The target is a bacterial plasmid maintenance system antidote protein of the XRE family.

Target sequence: MEQHMILMARKPTHPGEVLREEFMPDYGLTVASLAKRLGVSRQSVNEVVRERRAVSTEMAMRLSRLFGTSAEYWLNLQRNVDLWESLDLHREELDAIEALIA

The starting design is a helical minibinder of 92 residues: SEETEEERKERNRKALERLVRRLDRFLARQEAKDKEGTLSETTPDDLRAFAQSAPDSFTEEEREEFKEKIKERVKETFKDKEKVEKFIEKLN

Predicted structure:
Amino acid sequence: MEQHMILMARKPTHPGEVLREEFMPDYGLTVASLAKRLGVSRQSVNEVVRERRAVSTEMAMRLSRLFGTSAEYWLNLQRNVDLWESLDLHREELDAIEALIA
Amino acid sequence: SEETEEERKERNRKALERLVRRLDRFLARQEAKDKEGTLSETTPDDLRAFAQSAPDSFTEEEREEFKEKIKERVKETFKDKEKVEKFIEKLN
């Protein structure tokens, strides 16, 4: 694992940004038509593309099926966001943990 | 259904064109973030993920063609030589 992944001063690209800016334009998809094709609620898609909701494992699987990616593609993007948010929220708690190695 | 070799090549050519358009939009957004001082440290990972988003049906030659197009556009988009080297290294 490369060490630059640990330094997260700036927000990582959310998978919702990728979906909104990359995939939806390629196929002329709206929130409504994407939700229909995925078999999920409009609210779920809307919140993901607004970066207000995480891409869950189930959503990643549906996206991979629809767009021909791996599910891992979406989950790796989300993992970086989750790490960044956790570091921001829990910095004091994490700093209090004493490492067992030098 | 059965797909001829010519039909497969044409389908993959169209997919490559779509991927390149997506790449151009992605890099334009990254360039804008760089100018604002908000470019994420995970951008090299994002470029690697982008390269890996190519369809499973791509041949090794088509994958290499796509990687080369990514490298070319990265060099055109960013002036910082160390940053460009870092992005390209992640594509290996």

The site on the target comprises a loop from Leu7 to Thr13, an acidic helical face bearing Glu17, Glu21, Glu22 and Asp26, and a further helix bearing Tyr73, Asn76, Leu77 and Asn80. Binder helix 1 lies along the acidic face, while the following loop and helix 2 meet the other two regions. All structures and outcomes described here are computed predictions, and none has been measured experimentally.

## Mutant 1: R22M, K33R, D45G

In binder helix 1, Arg22 rests against target Glu22 and Phe23 and forms a salt bridge with Asp26, while Lys33 pairs with target Glu17. Asp45, in helix 2, grazes target Asn80. The mutant ranks far lower than the starting design, which remains the baseline. It has no reliable placement on the target. Losing a positive charge beside the acidic face may contribute, but the changes cannot be separated.

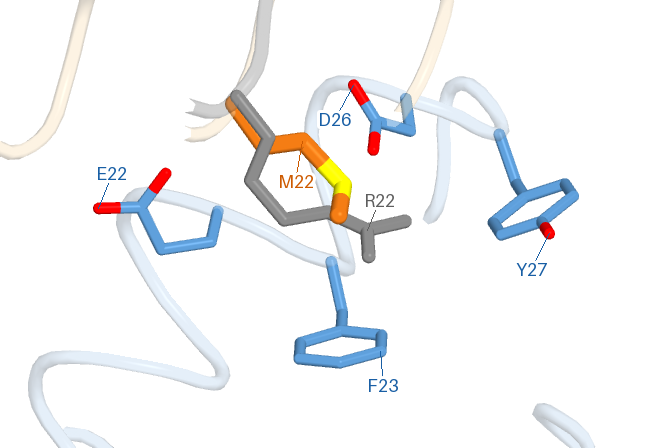
R22M overlaid on the baseline pose, with the old side chain gray, the new one orange, and target Glu22, Phe23, Asp26 and Tyr27 blue. Each close-up shows one of several predicted models, with close polar atoms joined by dashes; the discussion ignores those that don't recur across predictions.

## Mutant 2: K90E

This change reverses the charge of binder Lys90, a helix 4 residue with no persistent target contact. The modelled interaction gets much weaker, and no dependable binding arrangement emerges. Direct contacts do not explain the result.

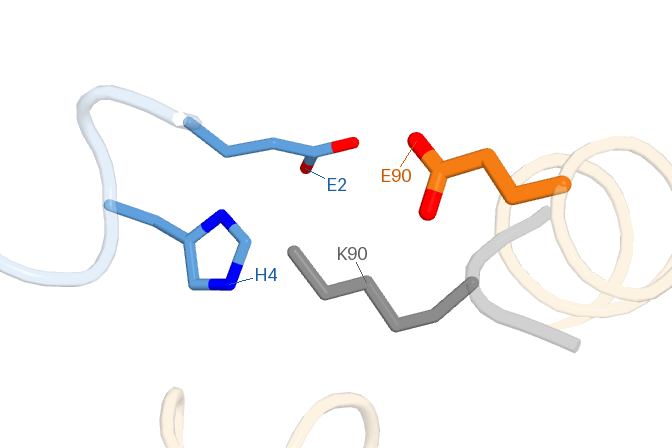
K90E overlaid on the baseline pose, with target Glu2 and His4.

## Mutant 3: Q52K

Gln52 sits in binder helix 2 and makes no lasting contact with the target. Lysine here is predicted to stabilize the complex, and Q52K joins the baseline. The lysine has no regular partner either, but nearby binder Asp45 gains a salt bridge to target Arg79 and a hydrogen bond to Asn80, and binder Asp46 settles against target Leu77. The benefit therefore seems indirect, perhaps through better seating of helix 2.

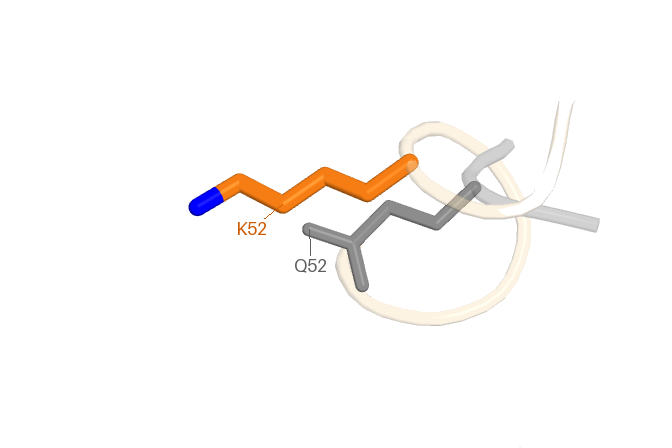
Q52K, with no target residue near enough to be drawn.

## Mutant 4: R25V

Arg25, in binder helix 1, hydrogen-bonds to the backbone of target Glu22 and pairs with Asp26. Valine is expected to hurt badly, leaving the binder's position uncertain. Its short, nonpolar side chain can make neither interaction and is less suited to a helix, which probably accounts for the loss.

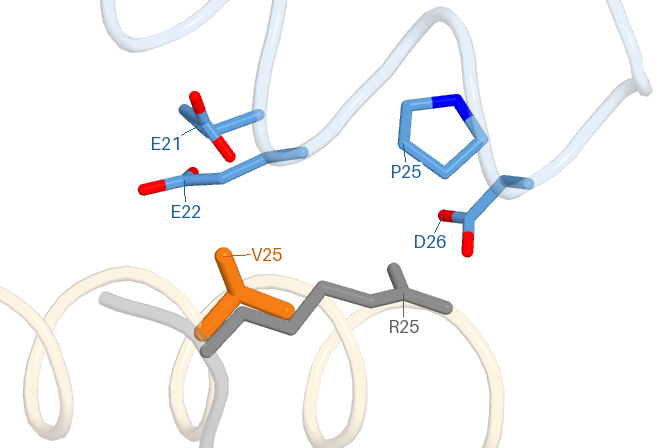
R25V overlaid on the baseline pose, with target Glu21, Glu22, Pro25 and Asp26.

## Mutant 5: R13A, R25K, K33R

All three changes fall in binder helix 1. Arg13 has no consistent target partner, Arg25 engages target Glu22 and Asp26, and Lys33 pairs with target Glu17. The modelled interaction gets stronger, so all three are carried forward alongside Q52K.

Lys25 keeps the Asp26 salt bridge and lies against Glu22, suggesting that a long, positive side chain supplies what valine lacks. Arg33 trades the Glu17 pairing for a hydrogen bond to the backbone of target Lys11. Ala13 stays out of the interface, and binder Phe26 loses its contact with Glu22. No single change can be credited.

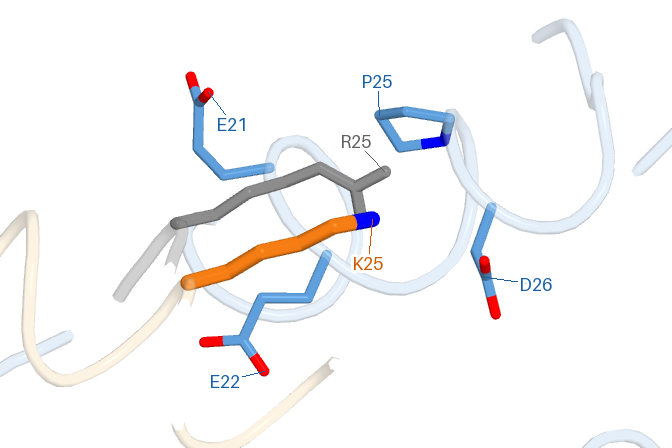
R25K, with target Glu21, Glu22, Pro25 and Asp26.

## Mutant 6: D45V

In the new baseline, Asp45 of binder helix 2 hydrogen-bonds to target Asn76 and Asn80. Valine is predicted to destabilize the complex severely, and no clear binding mode remains. A likely reason is that the asparagine amides need a polar partner, which valine cannot provide.

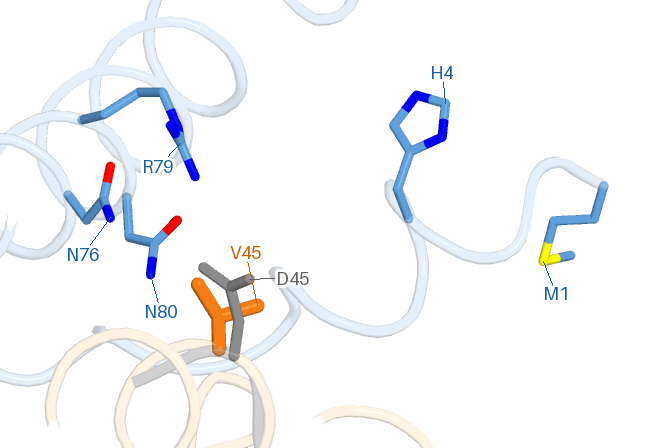
D45V, with target residues including Asn76, Arg79 and Asn80.

## Mutant 7: R22K, E41P, K86Q

Binder Arg22 now rests on target Phe23. Glu41, in the binder loop, lies against target Leu7 and forms a salt bridge with Arg10, while Lys86 in helix 4 has no lasting contact. This mutant ranks far below the baseline and cannot be placed reliably. Proline removes the charge facing Arg10 and constrains the loop backbone, making it a plausible cause, although R22K may also matter.

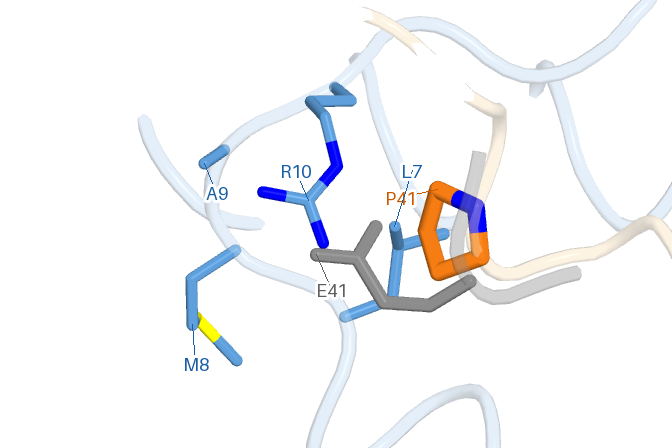
E41P overlaid on the baseline pose, with target Leu7, Met8, Ala9 and Arg10.

## Mutant 8: F26Q, T38Q, E41L

Phe26 in binder helix 1 leans on target Thr13. In the binder loop, Thr38 brushes target Arg10, and Glu41 meets Leu7 and Arg10. Together the changes are expected to hurt greatly, and the bound arrangement is unresolved. Leucine might suit Leu7 but offers Arg10 no opposite charge, and removing the Phe26 ring may add to the cost.

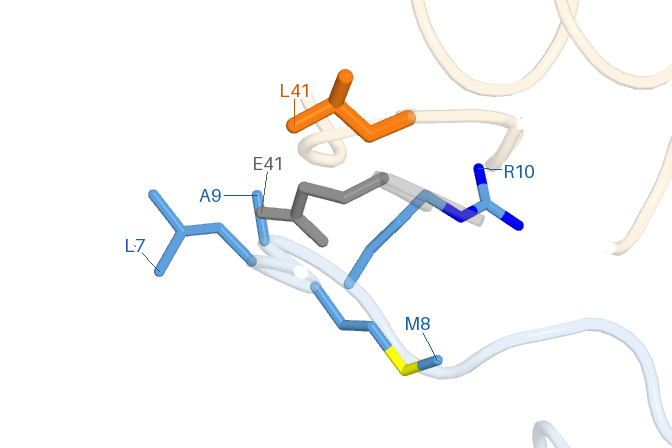
E41L, with target Leu7, Met8, Ala9 and Arg10.

## Mutant 9: R18I, R22H, S40W

Arg18, in binder helix 1, pairs with target Asp26 and both touches and hydrogen-bonds to Tyr27. Binder Arg22 contacts target Phe23, and loop residue Ser40 skims target Arg10, Lys11 and Pro12. The modelled interaction becomes far weaker.

The binder shifts, leaving Ile18 only just in reach of Tyr27 and Trp40 without a steady partner. His22 meets target Glu22 and Phe23 and hydrogen-bonds to Asp26. Binder Asp46 gains hydrogen bonds to target Thr13, but binder Phe26 and Gln30 lose that residue, and Glu41 leaves target Leu7. The new contacts apparently do not repay the lost ones.

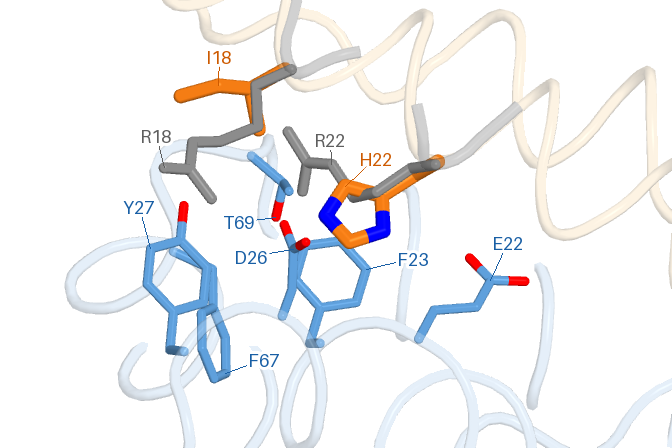
R22H and R18I, with target residues including Glu22, Phe23, Asp26 and Tyr27.

## Mutant 10: F26H

This change puts a smaller, more polar ring in place of binder Phe26, which sits against target Thr13. The mutant ranks much lower. His26 still touches Thr13, but the binder moves. Helix 2 gains contacts with target Thr13 and Leu77, while binder Arg18, Lys25 and Arg29 lose their packing against target Tyr27, Glu22 and Glu17, respectively. Phenylalanine may thus help hold helix 1 in register.

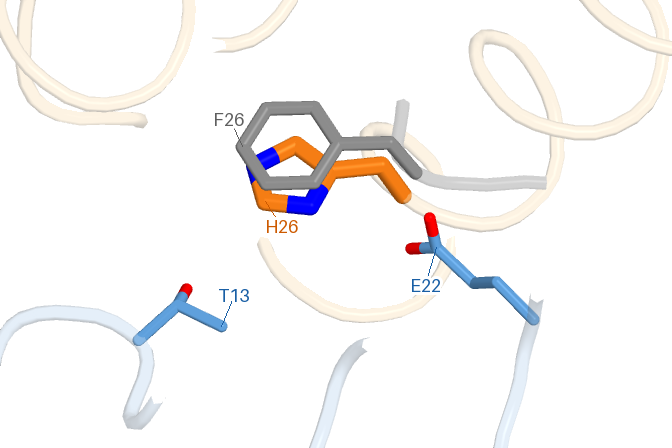
F26H, with target Thr13 and Glu22.

## Mutant 11: R18M, E41I, K86I

Hydrophobic residues replace three charged ones on the binder: Arg18, which engages target Asp26 and Tyr27; Glu41, which engages target Leu7 and Arg10; and Lys86, which has no regular partner. The combination is predicted to destabilize the complex greatly and yields no trustworthy placement. Both salt bridges become impossible, and the one to Arg10 is again a suspect.

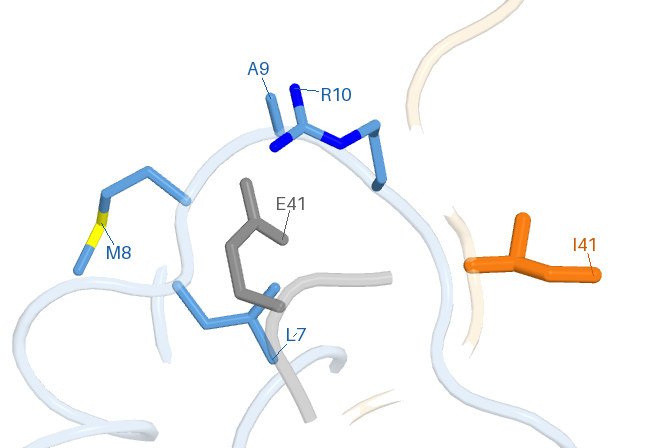
E41I overlaid on the baseline pose, with target Leu7, Met8, Ala9 and Arg10.

## Mutant 12: R18L, T42S, F50L

Binder Arg18 contacts target Asp26 and Tyr27. In helix 2, Thr42 lies against target Pro12 and Asn80, and Phe50 against target Tyr73. The mutant ranks about level with the baseline, and its changes are not kept.

Leu18 touches Asp26, Ser42 retains Asn80 but not Pro12, and Leu50 still meets Tyr73. Binder Asp46 loses its hydrogen bond to Asn80. Keeping some packing at each position may be enough, and the Arg18 salt bridge appears dispensable in this combination.

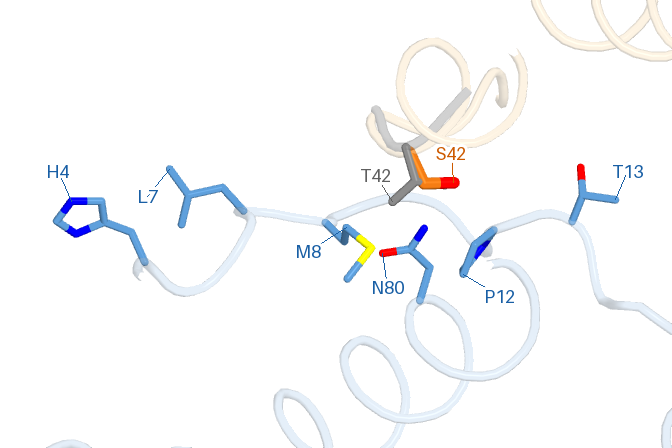
T42S, with target residues including Pro12, Thr13 and Asn80.

## Mutant 13: R22A

Binder Arg22, which lies against target Phe23, is cut back to alanine. The modelled interaction weakens sharply, with no well-defined complex. Alanine probably cannot reach Phe23, and it also removes a positive charge near the acidic face. Methionine, lysine and histidine here also appear in much lower-ranking mutants, though always alongside other changes.

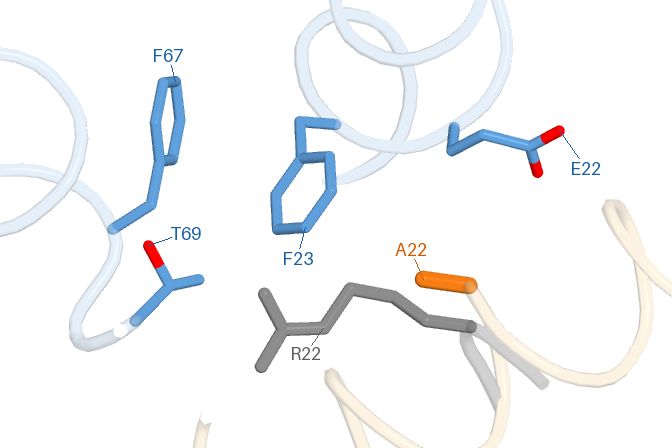
R22A, with target Glu22, Phe23, Phe67 and Thr69.

## Mutant 14: R18Q, T38S, P44S

Binder Arg18 engages target Asp26 and Tyr27, Thr38 lightly touches target Arg10, and Pro44 in helix 2 has no sustained contact. These changes are expected to hurt substantially.

Gln18 only grazes Tyr27, and neither serine holds a target contact. The binder shifts, bringing its Arg33 close to the like-charged target Arg10. Binder Lys25 and Arg29 lose packing on the acidic face, and Leu39 loses its backbone hydrogen bond to Arg10. Since leucine at position 18 is tolerated in mutant 12, this rearrangement is a likelier explanation than the missing salt bridge alone.

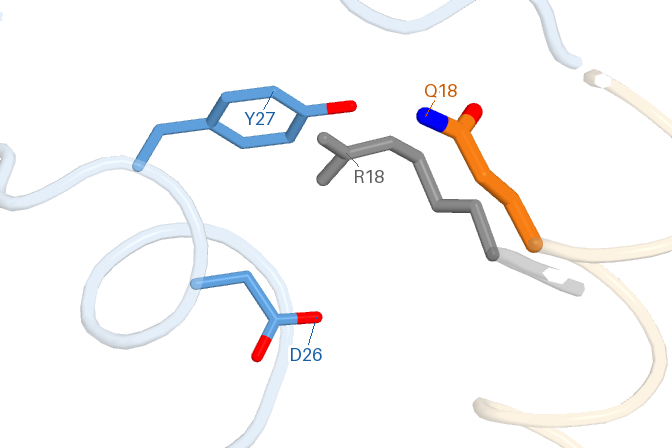
R18Q, with target Asp26 and Tyr27.

## Mutant 15: R33N, D45H, D46N

Binder Arg33 hydrogen-bonds to the target's Lys11 backbone, Asp45 to target Asn76 and Asn80, and Asp46 to Asn80 while touching Leu77. The mutant ranks far lower and finds no convincing position. Removing both carboxylates probably disrupts the hydrogen bonding to the target asparagines, and Asn33 may be too short to reach Lys11.

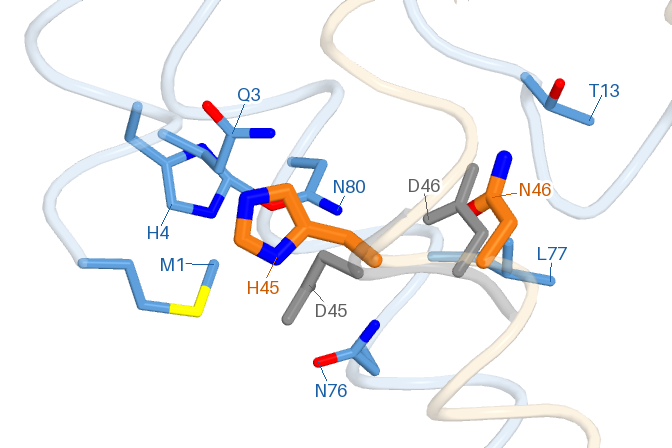
D46N and D45H overlaid on the baseline pose, with target residues including Asn76, Leu77 and Asn80.

## Mutant 16: D45L

Leucine replaces binder Asp45, the hydrogen-bond partner of target Asn76 and Asn80. The change is predicted to destabilize the complex heavily, and the binding mode is left undetermined. Leucine branches like aspartate and suits a helix, yet fares as poorly as valine, which points to lost polar contacts as the shared cause.

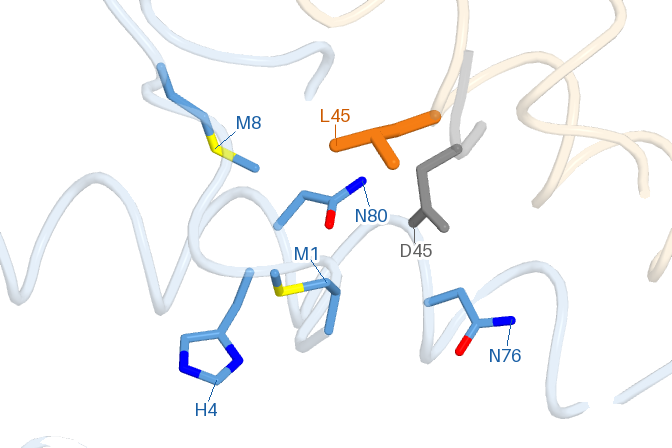
D45L, with target residues including Met8, Asn76 and Asn80.

## Mutant 17: E41D, T42R, A49Q

Binder Glu41 meets target Leu7 and Arg10. In helix 2, Thr42 touches target Pro12 and Asn80, and Ala49 touches target Asn76. The modelled interaction gets much weaker, and no firm placement results. Aspartate keeps the charge but shortens the reach, while arginine and glutamine may crowd places occupied by small residues. Any of these could be responsible.

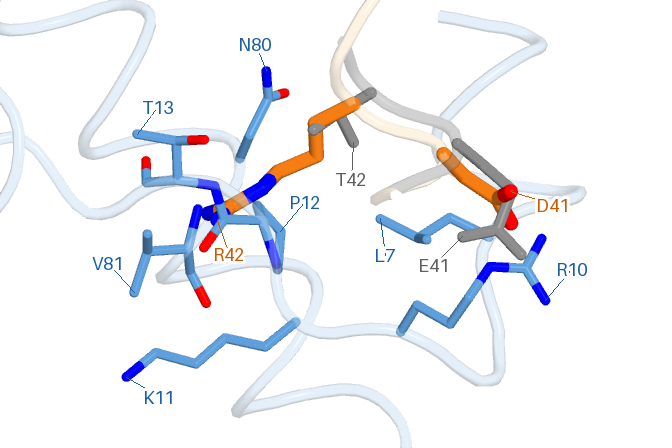
T42R and E41D overlaid on the baseline pose, with target residues including Leu7, Arg10, Pro12 and Asn80.

## Mutant 18: R33K, L39M, S53A

Binder Arg33 hydrogen-bonds to the target's Lys11 backbone, loop residue Leu39 uses its own backbone to bond to target Arg10, and Ser53 in helix 2 rests on target Tyr73. The set is expected to hurt severely, and its contacts cannot be assigned reliably. Lysine at position 33 is compatible with a defined complex in the starting design, and methionine retains the backbone groups of Leu39, so the cause is unclear.

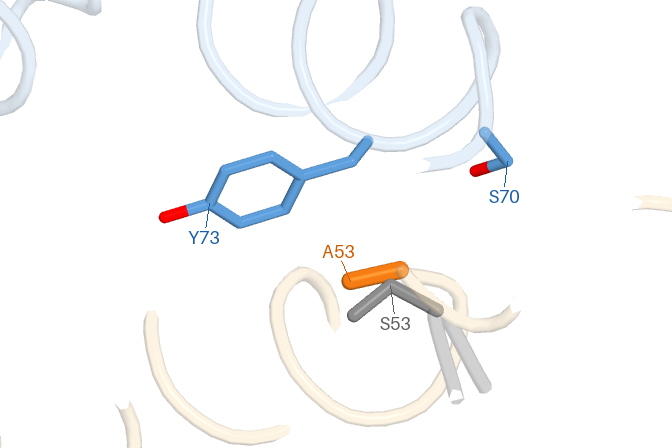
S53A, with target Ser70 and Tyr73.

## Final design and target preferences

The best design is mutant 5, which carries R13A, R25K, K33R and Q52K. It ranks far higher than the starting design, and its interface is predicted with confidence.

Final sequence: SEETEEERKERNAKALERLVRRLDKFLARQEARDKEGTLSETTPDDLRAFAKSAPDSFTEEEREEFKEKIKERVKETFKDKEKVEKFIEKLN

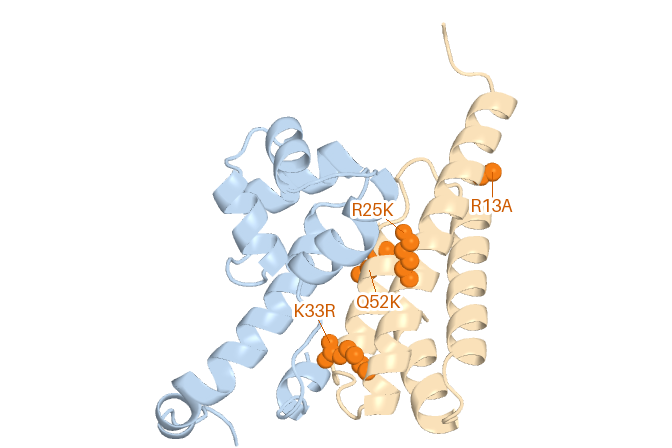
The final complex, with the target pale blue, the binder pale orange, and side chains that differ from the start as orange spheres.

The predictions favor long, positive side chains on binder helix 1 facing the acidic surface. Arg18, Arg21 and Lys25 pair with target Asp26, and Arg29 with target Glu17 and Glu22. Single changes support keeping lysine or arginine at position 25, arginine at 22 against target Phe23, and phenylalanine at 26 against target Thr13. Binder Gln30 and Arg33 add hydrogen bonds to the target loop.

In the binder loop, the predictions favor glutamate at position 41 opposite target Arg10, although it is only ever replaced alongside other changes. On helix 2, the clearest preference is for Asp45, which hydrogen-bonds to target Asn76 and Asn80 with Asp46 beside it. Small residues at 42 and 49 and a hydrophobic one at 50, against target Tyr73, fit the modelled interface, and positions 18, 42 and 50 show some latitude.

The predictions disfavor nonpolar residues at binder position 45, short uncharged ones at 22 and 25, histidine at 26, and probably loss of the charge at 41. They also disfavor glutamate at position 90, which shows that a residue without a direct contact can still matter.